Designing a nanobody against a DUF2200 protein

How can a nanobody's loops cover oily side chains while accommodating the charges beside them? That is the problem posed by this DUF2200 domain-containing protein from Agarivorans. Its largely helical site mixes methionine, leucine, isoleucine and tyrosine with lysine, arginine and aspartate.

Target sequence: MKSTQEQDDQIANMVFSKIYPLYLTKVEKKARTSNELNQVISWLTGYSEAVLQKHINGSATFEAFFADATINPNAKLITGKICGYKVEEIDNPITQQVRYLDKLVDELAKGHELKKILRSA

Starting nanobody: QVQLVETGGGLVQPGGSLKLSCAASGSLADYFSVGWYRQAPGKQRELVATMDINGKIKSEDSVKGRFTISRDNAKNTVYLQMNSLKPEDTAVYYCNAQDYLKDFRHYWGQGTQVTVSS

Folding the sequences together gives this model.
């Protein structure tokens, strides 16, 4: 099922630094760590720890956040449902990248091994 | 499933004040948006005031300057301070939370009655 234009616009305008605490809370409730969360985000975006910390403390929207990222070429191996959508079927590029991140965070919270979460060919 | 429980409703004279409270069963940090809606008899449920994850407050024009939304994350509680109450504020007031990680799903409390009458 495709996302709506209104939903795509809402997602693109969300501020990463305001969503990051939601991710952290979700994974810490399942005994995962901020270090593991940050490794997942860095893998997906290509950001160094220093650049990621700037975003965690910054004001970039997801649109700006992902526009400067170098998306891991193995991100296309992320498949399956998150929030009722199959991530591989999402048409809007920013929405797909955000949902890739949502999917990886969900896998971390479900206890998946980090080496399996970080897709390799 | 989040549970939202409103308290603080009641009967008040015009010009009076009430403070509504909404206790959440889970951390408010899990919610993209929290706030208050109301429904008067024979009318559709309408937004009163919400606070989103960015800290942005959205309020209905008719309550601006009179109603103030706030929250206490340590207590998992969101508040609505209602001042200068008018008879047209009479309604059932509902707490609402919107969960980004559940595709922006809305969760509702059972409501609390506010009646403004002399």
């Amino acid at each position: 099922m495709k996302s709506t234009q209104e939903q795509d616009d809402q997602i693109a305008n969300m501020v990463f630094s305001k969503i990051y605490p939601l991710y952290l809370t979700k994974v810490e409730k399942k005994a995962r760590t901020s270090n593991e969360l940050n490794q997942v985000i860095s893998w997906l975006t290509g950001y160094s720890e220093a650049v990621l910390q700037k975003h965690i403390n910054g004001s970039a929207t997801f649109e700006a956040f992902f526009a400067d990222a170098t998306i891991n070429p193995n991100a296309k191996l992320i498949t399956g449902k998150i929030c009722g959508y199959k991530v591989e079927e999402i048409d809007n590029p920013i929405t797909q990248q955000v949902r890739y991140l949502d999917k990886l965070v969900d896998e971390l919270a479900k206890g998946h091994e980090l080496k399996k979460i970080l897709r390799s060919a | 499933q989040v549970q939202l429980v409103e308290t603080g409703g009641g009967l008040v004279q015009p010009g009076g004040s009430l403070k509504l409270s909404c206790a959440a069963s889970g951390s408010l940090a899990d919610y993209f948006s929290v706030g208050w809606y109301r429904q008067a008899p024979g009318k559709q449920r309408e937004l009163v005031a919400t606070m989103d994850i960015n800290g942005k407050i959205k309020s209905e024009d008719s309550v601006k300057g009179r109603f103030t939304i706030s929250r206490d994350n340590a207590k998992n509680t969101v508040y609505l301070q209602m001042n200068s109450l008018k008879p047209e504020d009479t309604a059932v007031y509902y707490c609402n939370a919107q969960d980004y990680l559940k595709d922006f799903r809305h969760y509702w409390g059972q409501g609390t009655q506010v009646t403004v009458s002399s």

All structures and binding outcomes here are computed, and none is measured. Residues are numbered sequentially along each chain, without an antibody numbering scheme. Every swap is in the binder's loops (CDR1, CDR2 or CDR3), and each design is compared with the working design, the best so far.

1. What happens when Ile53 to Tyr in CDR2 joins Tyr100 to Lys and Phe104 to Leu in CDR3? Computed binding goes down. In the starting binder, Ile53 rests against target Lys18 and Leu22, and Phe104 against target Gln10, Ile11 and Met14. Tyr100 covers target Met14 and Ile19 and hydrogen-bonds to Asp102. The variant cannot be placed reliably, and no single swap can be blamed.

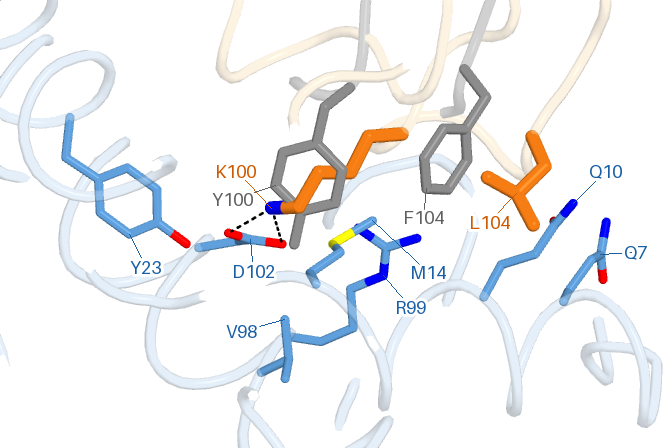
Tyr100 to Lys and Phe104 to Leu near target Gln10, Met14, Tyr23 and Asp102, with old side chains gray, new ones orange and target residues blue. Only one of the repeated predictions is pictured each time, with dashes for its possible hydrogen bonds; the discussion ignores those that don't recur across predictions.

2. What does Ala29 to Ser do in CDR1? This design is predicted to bind worse. The alanine only grazes target Leu22, and the serine version has no dependable placement. So faint a contact does not explain the loss.

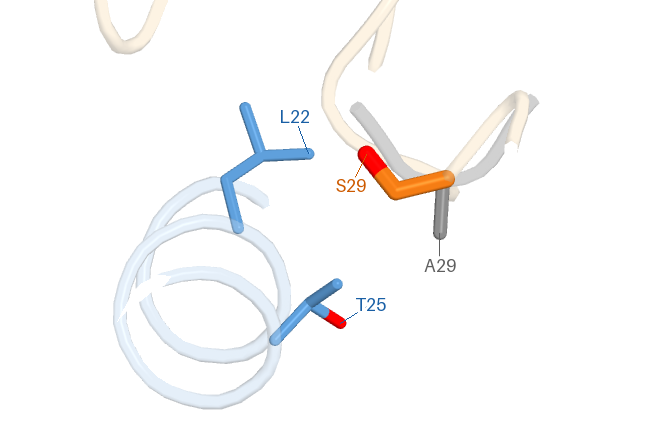
Ala29 to Ser, laid onto the earlier design's pose, near target Leu22 and Thr25.

3. How does Asp103 to Gln in CDR3 fare? Computed binding falls. The aspartate lies against target Cys83 and forms a salt bridge with target Arg99. Neutral glutamine cannot supply that charge pairing, a likely reason for the drop, though its own position is uncertain.

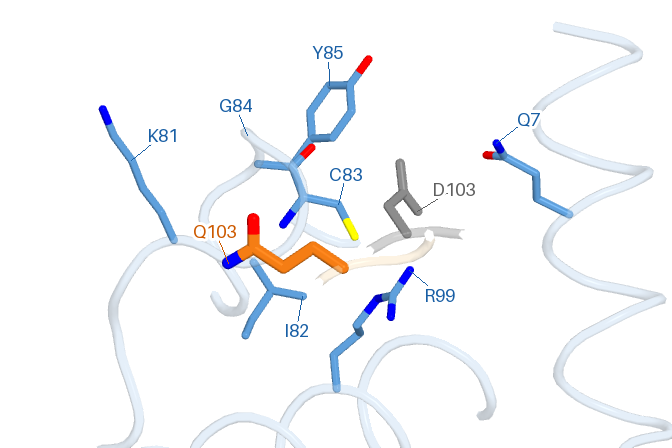
Asp103 to Gln beside target Cys83, Tyr85 and Arg99.

4. And Asp103 to Tyr? Again the binder is predicted to bind worse, with no trustworthy pose. Tyrosine offers more surface but no negative charge for target Arg99, suggesting that bulk is a poor substitute for the salt bridge.

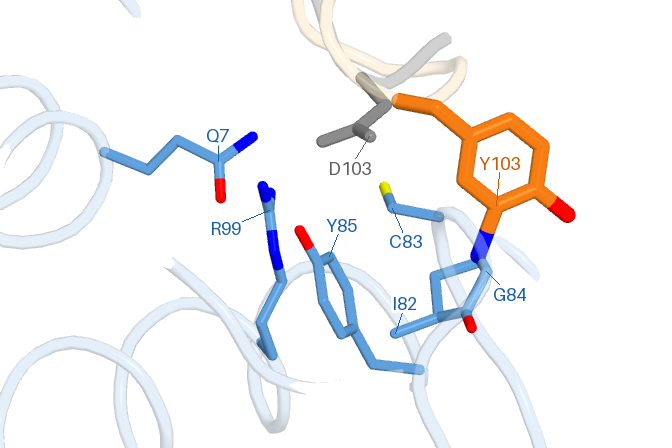
Asp103 to Tyr beside target Cys83, Tyr85 and Arg99.

5. What follows from Phe32 to Gly in CDR1? Computed binding drops. The phenylalanine leans on target Met14, while the glycine variant has no clear placement. Removing the side chain probably uncovers the methionine and may loosen the loop. The starting sequence remains the working design.

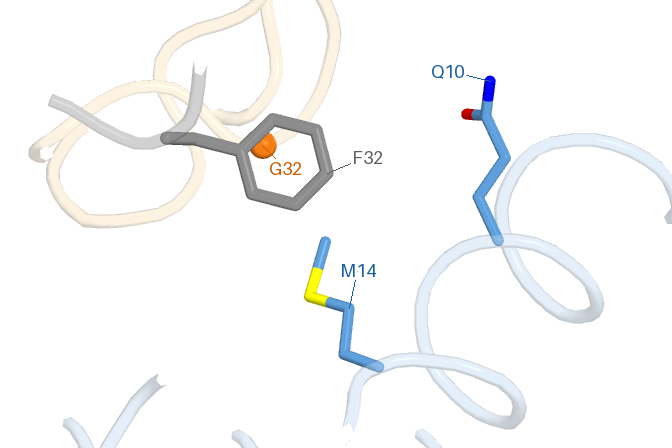
Phe32 to Gly near target Gln10 and Met14.

6. What about Leu101 to Phe in CDR3? Computed binding goes up. Leucine touches target Tyr23 and Lys26; phenylalanine keeps both and reaches Leu22. Its broad ring plausibly suits this surface of aromatic and aliphatic carbon, which includes the lysine's stem. Binder Phe32 also gains target Ile19 and binder Tyr100 gains Leu22, while binder Ile53 and Phe104 lose target Lys18 and Ile11, respectively. Phe101 is carried forward.

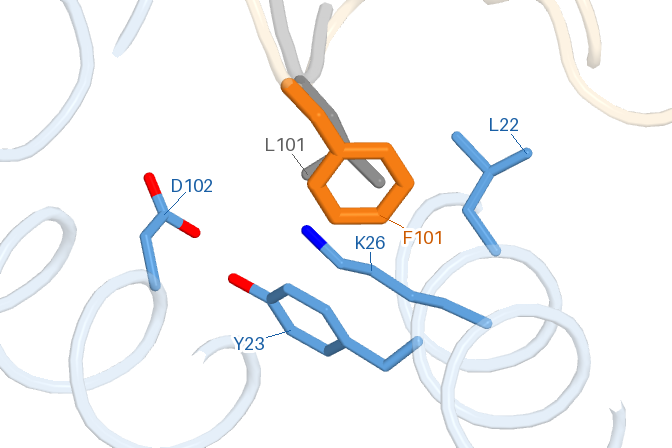
Leu101 to Phe among target Leu22, Tyr23, Lys26 and Asp102.

7. How does the binder respond to Phe32 to Ile? It is predicted to bind better. Isoleucine keeps target Met14 but gives up Ile19. In CDR2, Ile53 now reaches target Lys18 and Ile19, and Asn54 settles against target Val15, although binder Asp30 loses a salt bridge with target Lys29. The benefit may come from this rearrangement among neighbors. Ile32 enters the working design.

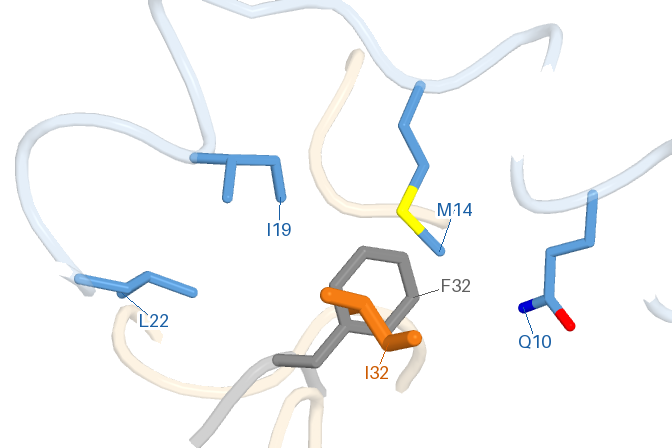
Phe32 to Ile near target Gln10, Met14, Ile19 and Leu22.

8. What comes of combining Ile32 to Tyr with Asp52 to Asn and Asn54 to Met in CDR2? Computed binding rises. Tyr32 holds target Met14 and regains Ile19, while position 52 makes no lasting target contact in either form. Asn54 touches target Val15 and hydrogen-bonds to the backbone of Asn13 and Val15. Met54 trades those bonds for contact across target Met14, Val15, Lys18 and Ile19, a largely oily patch that should suit a flexible nonpolar chain.

Elsewhere, binder Asp30 recovers its salt bridge and binder Phe104 meets target Gln10. Binder Gln98 loses a hydrogen bond to that glutamine, Ile53 leaves target Lys18, and Tyr100 leaves target Leu22. All three swaps are kept, and the credit cannot be divided among them.

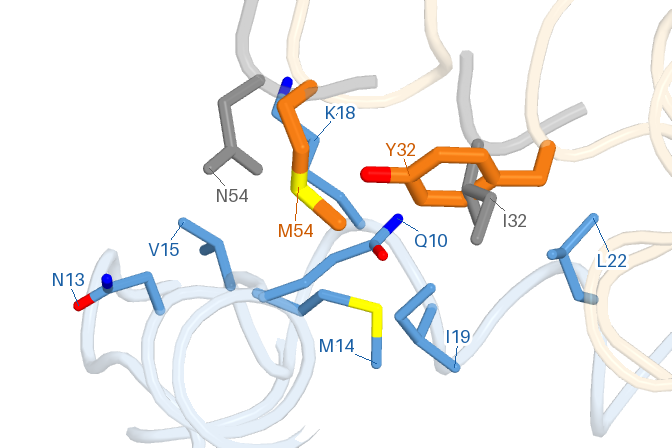
Asn54 to Met and Ile32 to Tyr near target Met14, Val15, Lys18 and Ile19.

9. Where do Tyr32 to Leu, Met54 to Leu and Tyr100 to Glu lead together? Computed binding goes down sharply, and no reliable pose emerges. All three original residues touch target Met14 and Ile19, and Tyr100 also meets target Tyr23 and hydrogen-bonds to Asp102. Glutamate would put a negative charge beside that aspartate and the oily patch. This is a plausible cause, but the leucines may contribute too.

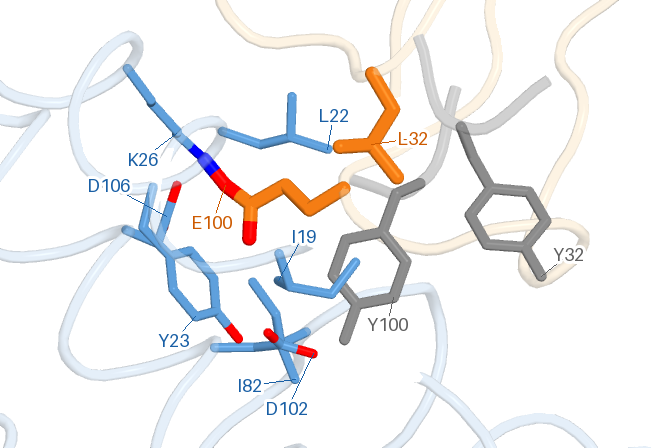
Tyr100 to Glu and Tyr32 to Leu near target Ile19, Leu22, Tyr23 and Asp102.

10. What is the effect of Asp103 to Glu? The design is predicted to bind worse. Aspartate in the working design touches target Cys83 and Tyr85 and pairs with Arg99. Glutamate touches Cys83 and Gly84 and loses the salt bridge despite keeping the charge. Meanwhile, binder Tyr100 gains target Leu22 and Phe104 loses target Gln10. Together with the glutamine and tyrosine results, this suggests that both charge and length matter, and Asp103 stays.

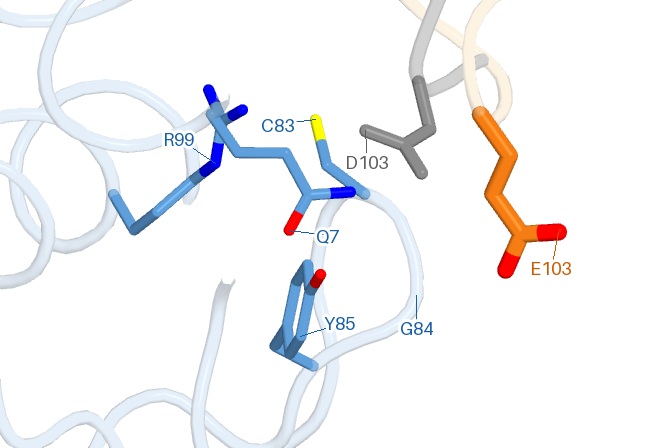
Asp103 to Glu beside target Cys83, Gly84, Tyr85 and Arg99.

11. What does Ser33 to Gly in CDR1 bring? Computed binding goes up. Neither residue is in sustained touch with the target, so contacts do not explain the gain. Glycine's backbone freedom might help the loop position the neighboring Tyr32. Gly33 joins the working design.

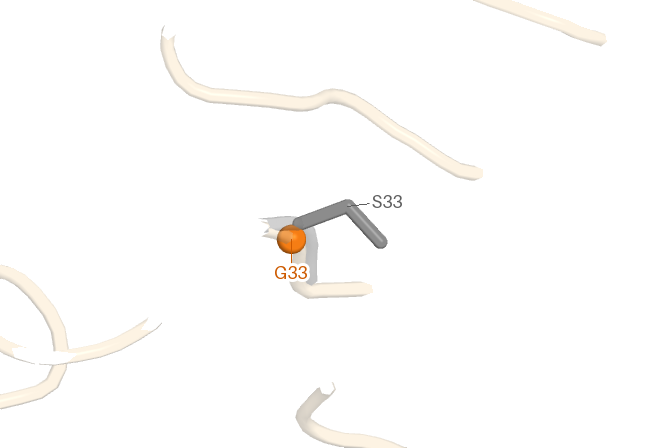
Ser33 to Gly, with no target residue close enough to be drawn.

12. How does Ala29 to Gln turn out? Computed binding is about the same. Like alanine, glutamine just brushes target Leu22. Its tolerance here argues against polarity alone as the reason for serine's earlier loss, although the surrounding sequence has changed. Ala29 is retained.

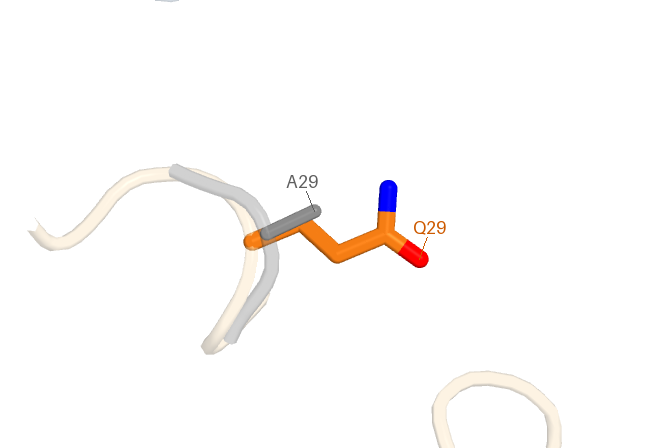
Ala29 to Gln, with no target residue near enough to show.

13. What happens with Tyr31 to Asp in CDR1? The variant is predicted to bind far worse and cannot be positioned with confidence. Tyr31 only skims target Leu22, too little to account for such a fall. The ring may support the loop's shape, or a second acid next to binder Asp30 may disturb it.

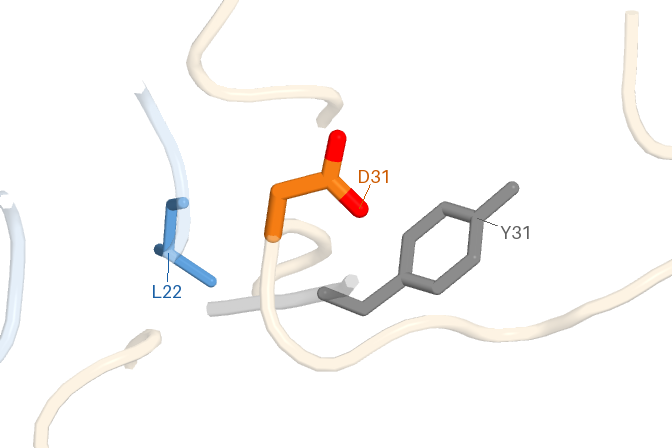
Tyr31 to Asp near target Leu22.

14. What results from Ala29 to Gln, Ile53 to Leu and Phe101 to Val together? Computed binding falls steeply, leaving the pose unresolved. All three original residues meet target Leu22, Ala29 only faintly, and Phe101 extends to Tyr23 and Lys26. Gln29 makes little difference alone, so suspicion falls on the other two swaps. Valine is probably too short to replace the ring, but its effect is not isolated.

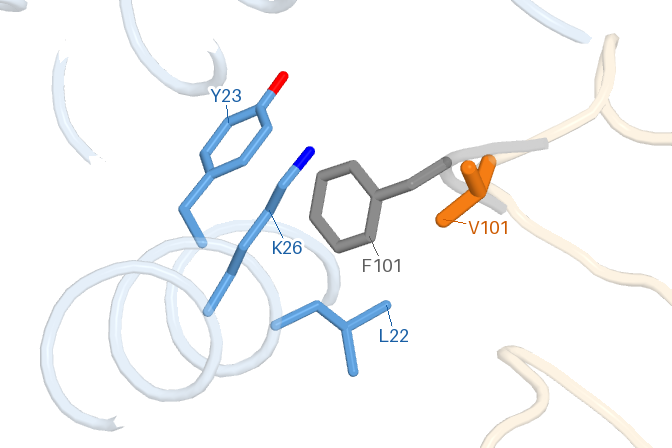
Phe101 to Val near target Leu22, Tyr23 and Lys26.

15. What does Lys56 to Val do in CDR2? Computed binding holds roughly level. Neither side chain engages the target consistently, which may be why removing the charge matters little. The working design keeps Lys56.

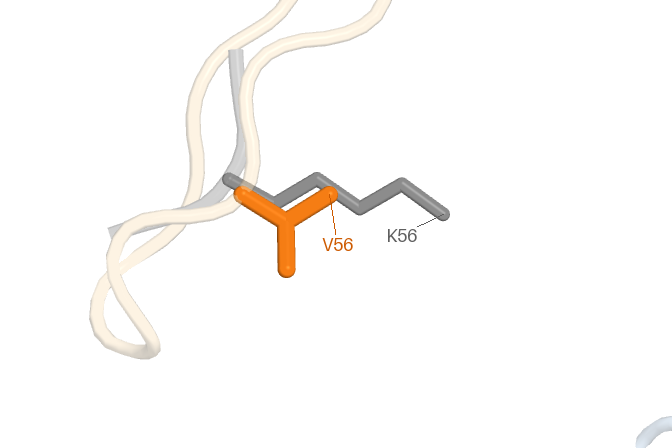
Lys56 to Val, with no target residue close enough to appear.

16. How does Leu28 to Ile in CDR1 compare? The design is predicted to bind about equally well. The swap exchanges similar nonpolar side chains, neither with a persistent target contact, and it is not kept.

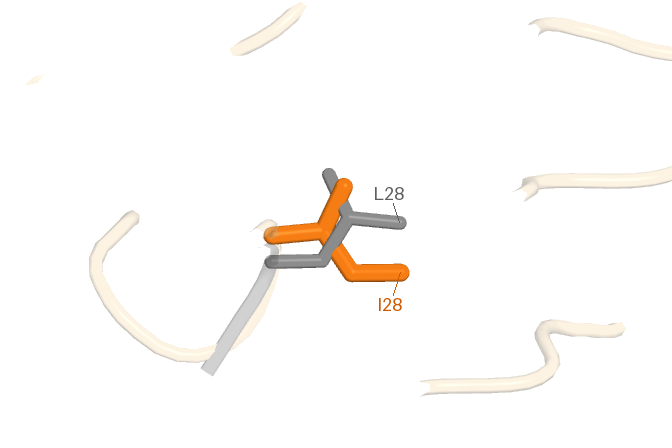
Leu28 to Ile, with no target residue near enough to be drawn.

The best design overall is design 11, which differs from the start by Phe32 to Tyr, Ser33 to Gly, Asp52 to Asn, Asn54 to Met and Leu101 to Phe. It is predicted to bind far better than the starting nanobody, with a confidently modelled interface.

Final nanobody: QVQLVETGGGLVQPGGSLKLSCAASGSLADYYGVGWYRQAPGKQRELVATMNIMGKIKSEDSVKGRFTISRDNAKNTVYLQMNSLKPEDTAVYYCNAQDYFKDFRHYWGQGTQVTVSS

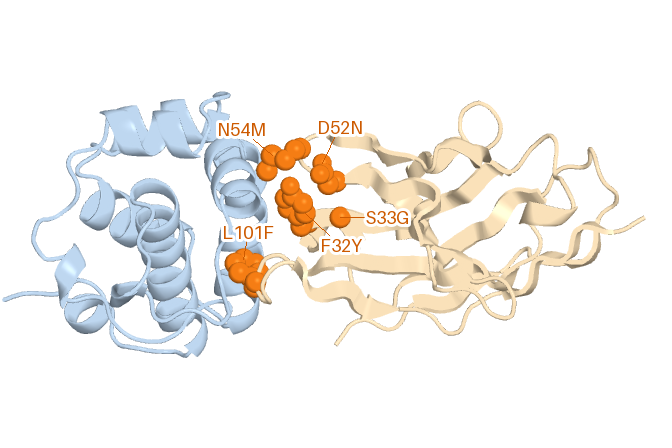
The whole final complex, with the target pale blue, the binder pale orange and side chains that differ from the start as orange spheres.

For this target, the predictions favor broad nonpolar coverage of its Met14, Ile19 and Leu22. In the binder, that means a substantial side chain at 32 (isoleucine or tyrosine), with Met54 spanning the adjacent patch, Ile53 against target Leu22 and Phe104 against target Met14. The support for Tyr32 and Met54 comes only from combined swaps. An aromatic ring at binder 101 suits target Leu22, Tyr23 and Lys26, while binder Tyr100 provides both nonpolar cover and a hydrogen bond to target Asp102.

Among charged contacts, the predictions favor a short acid at binder 103 facing target Arg99. Binder Asp30 also pairs with target Lys29, though it is never varied. Tyr31 and Gly33 are favored despite little or no contact, whereas positions 28 and 56 tolerate the swaps tried. The changes to avoid are glycine at 32, aspartate at 31, serine at 29, and glutamine, tyrosine or glutamate at 103. Combinations that put a charge at 100 or shrink 101 also lower computed binding.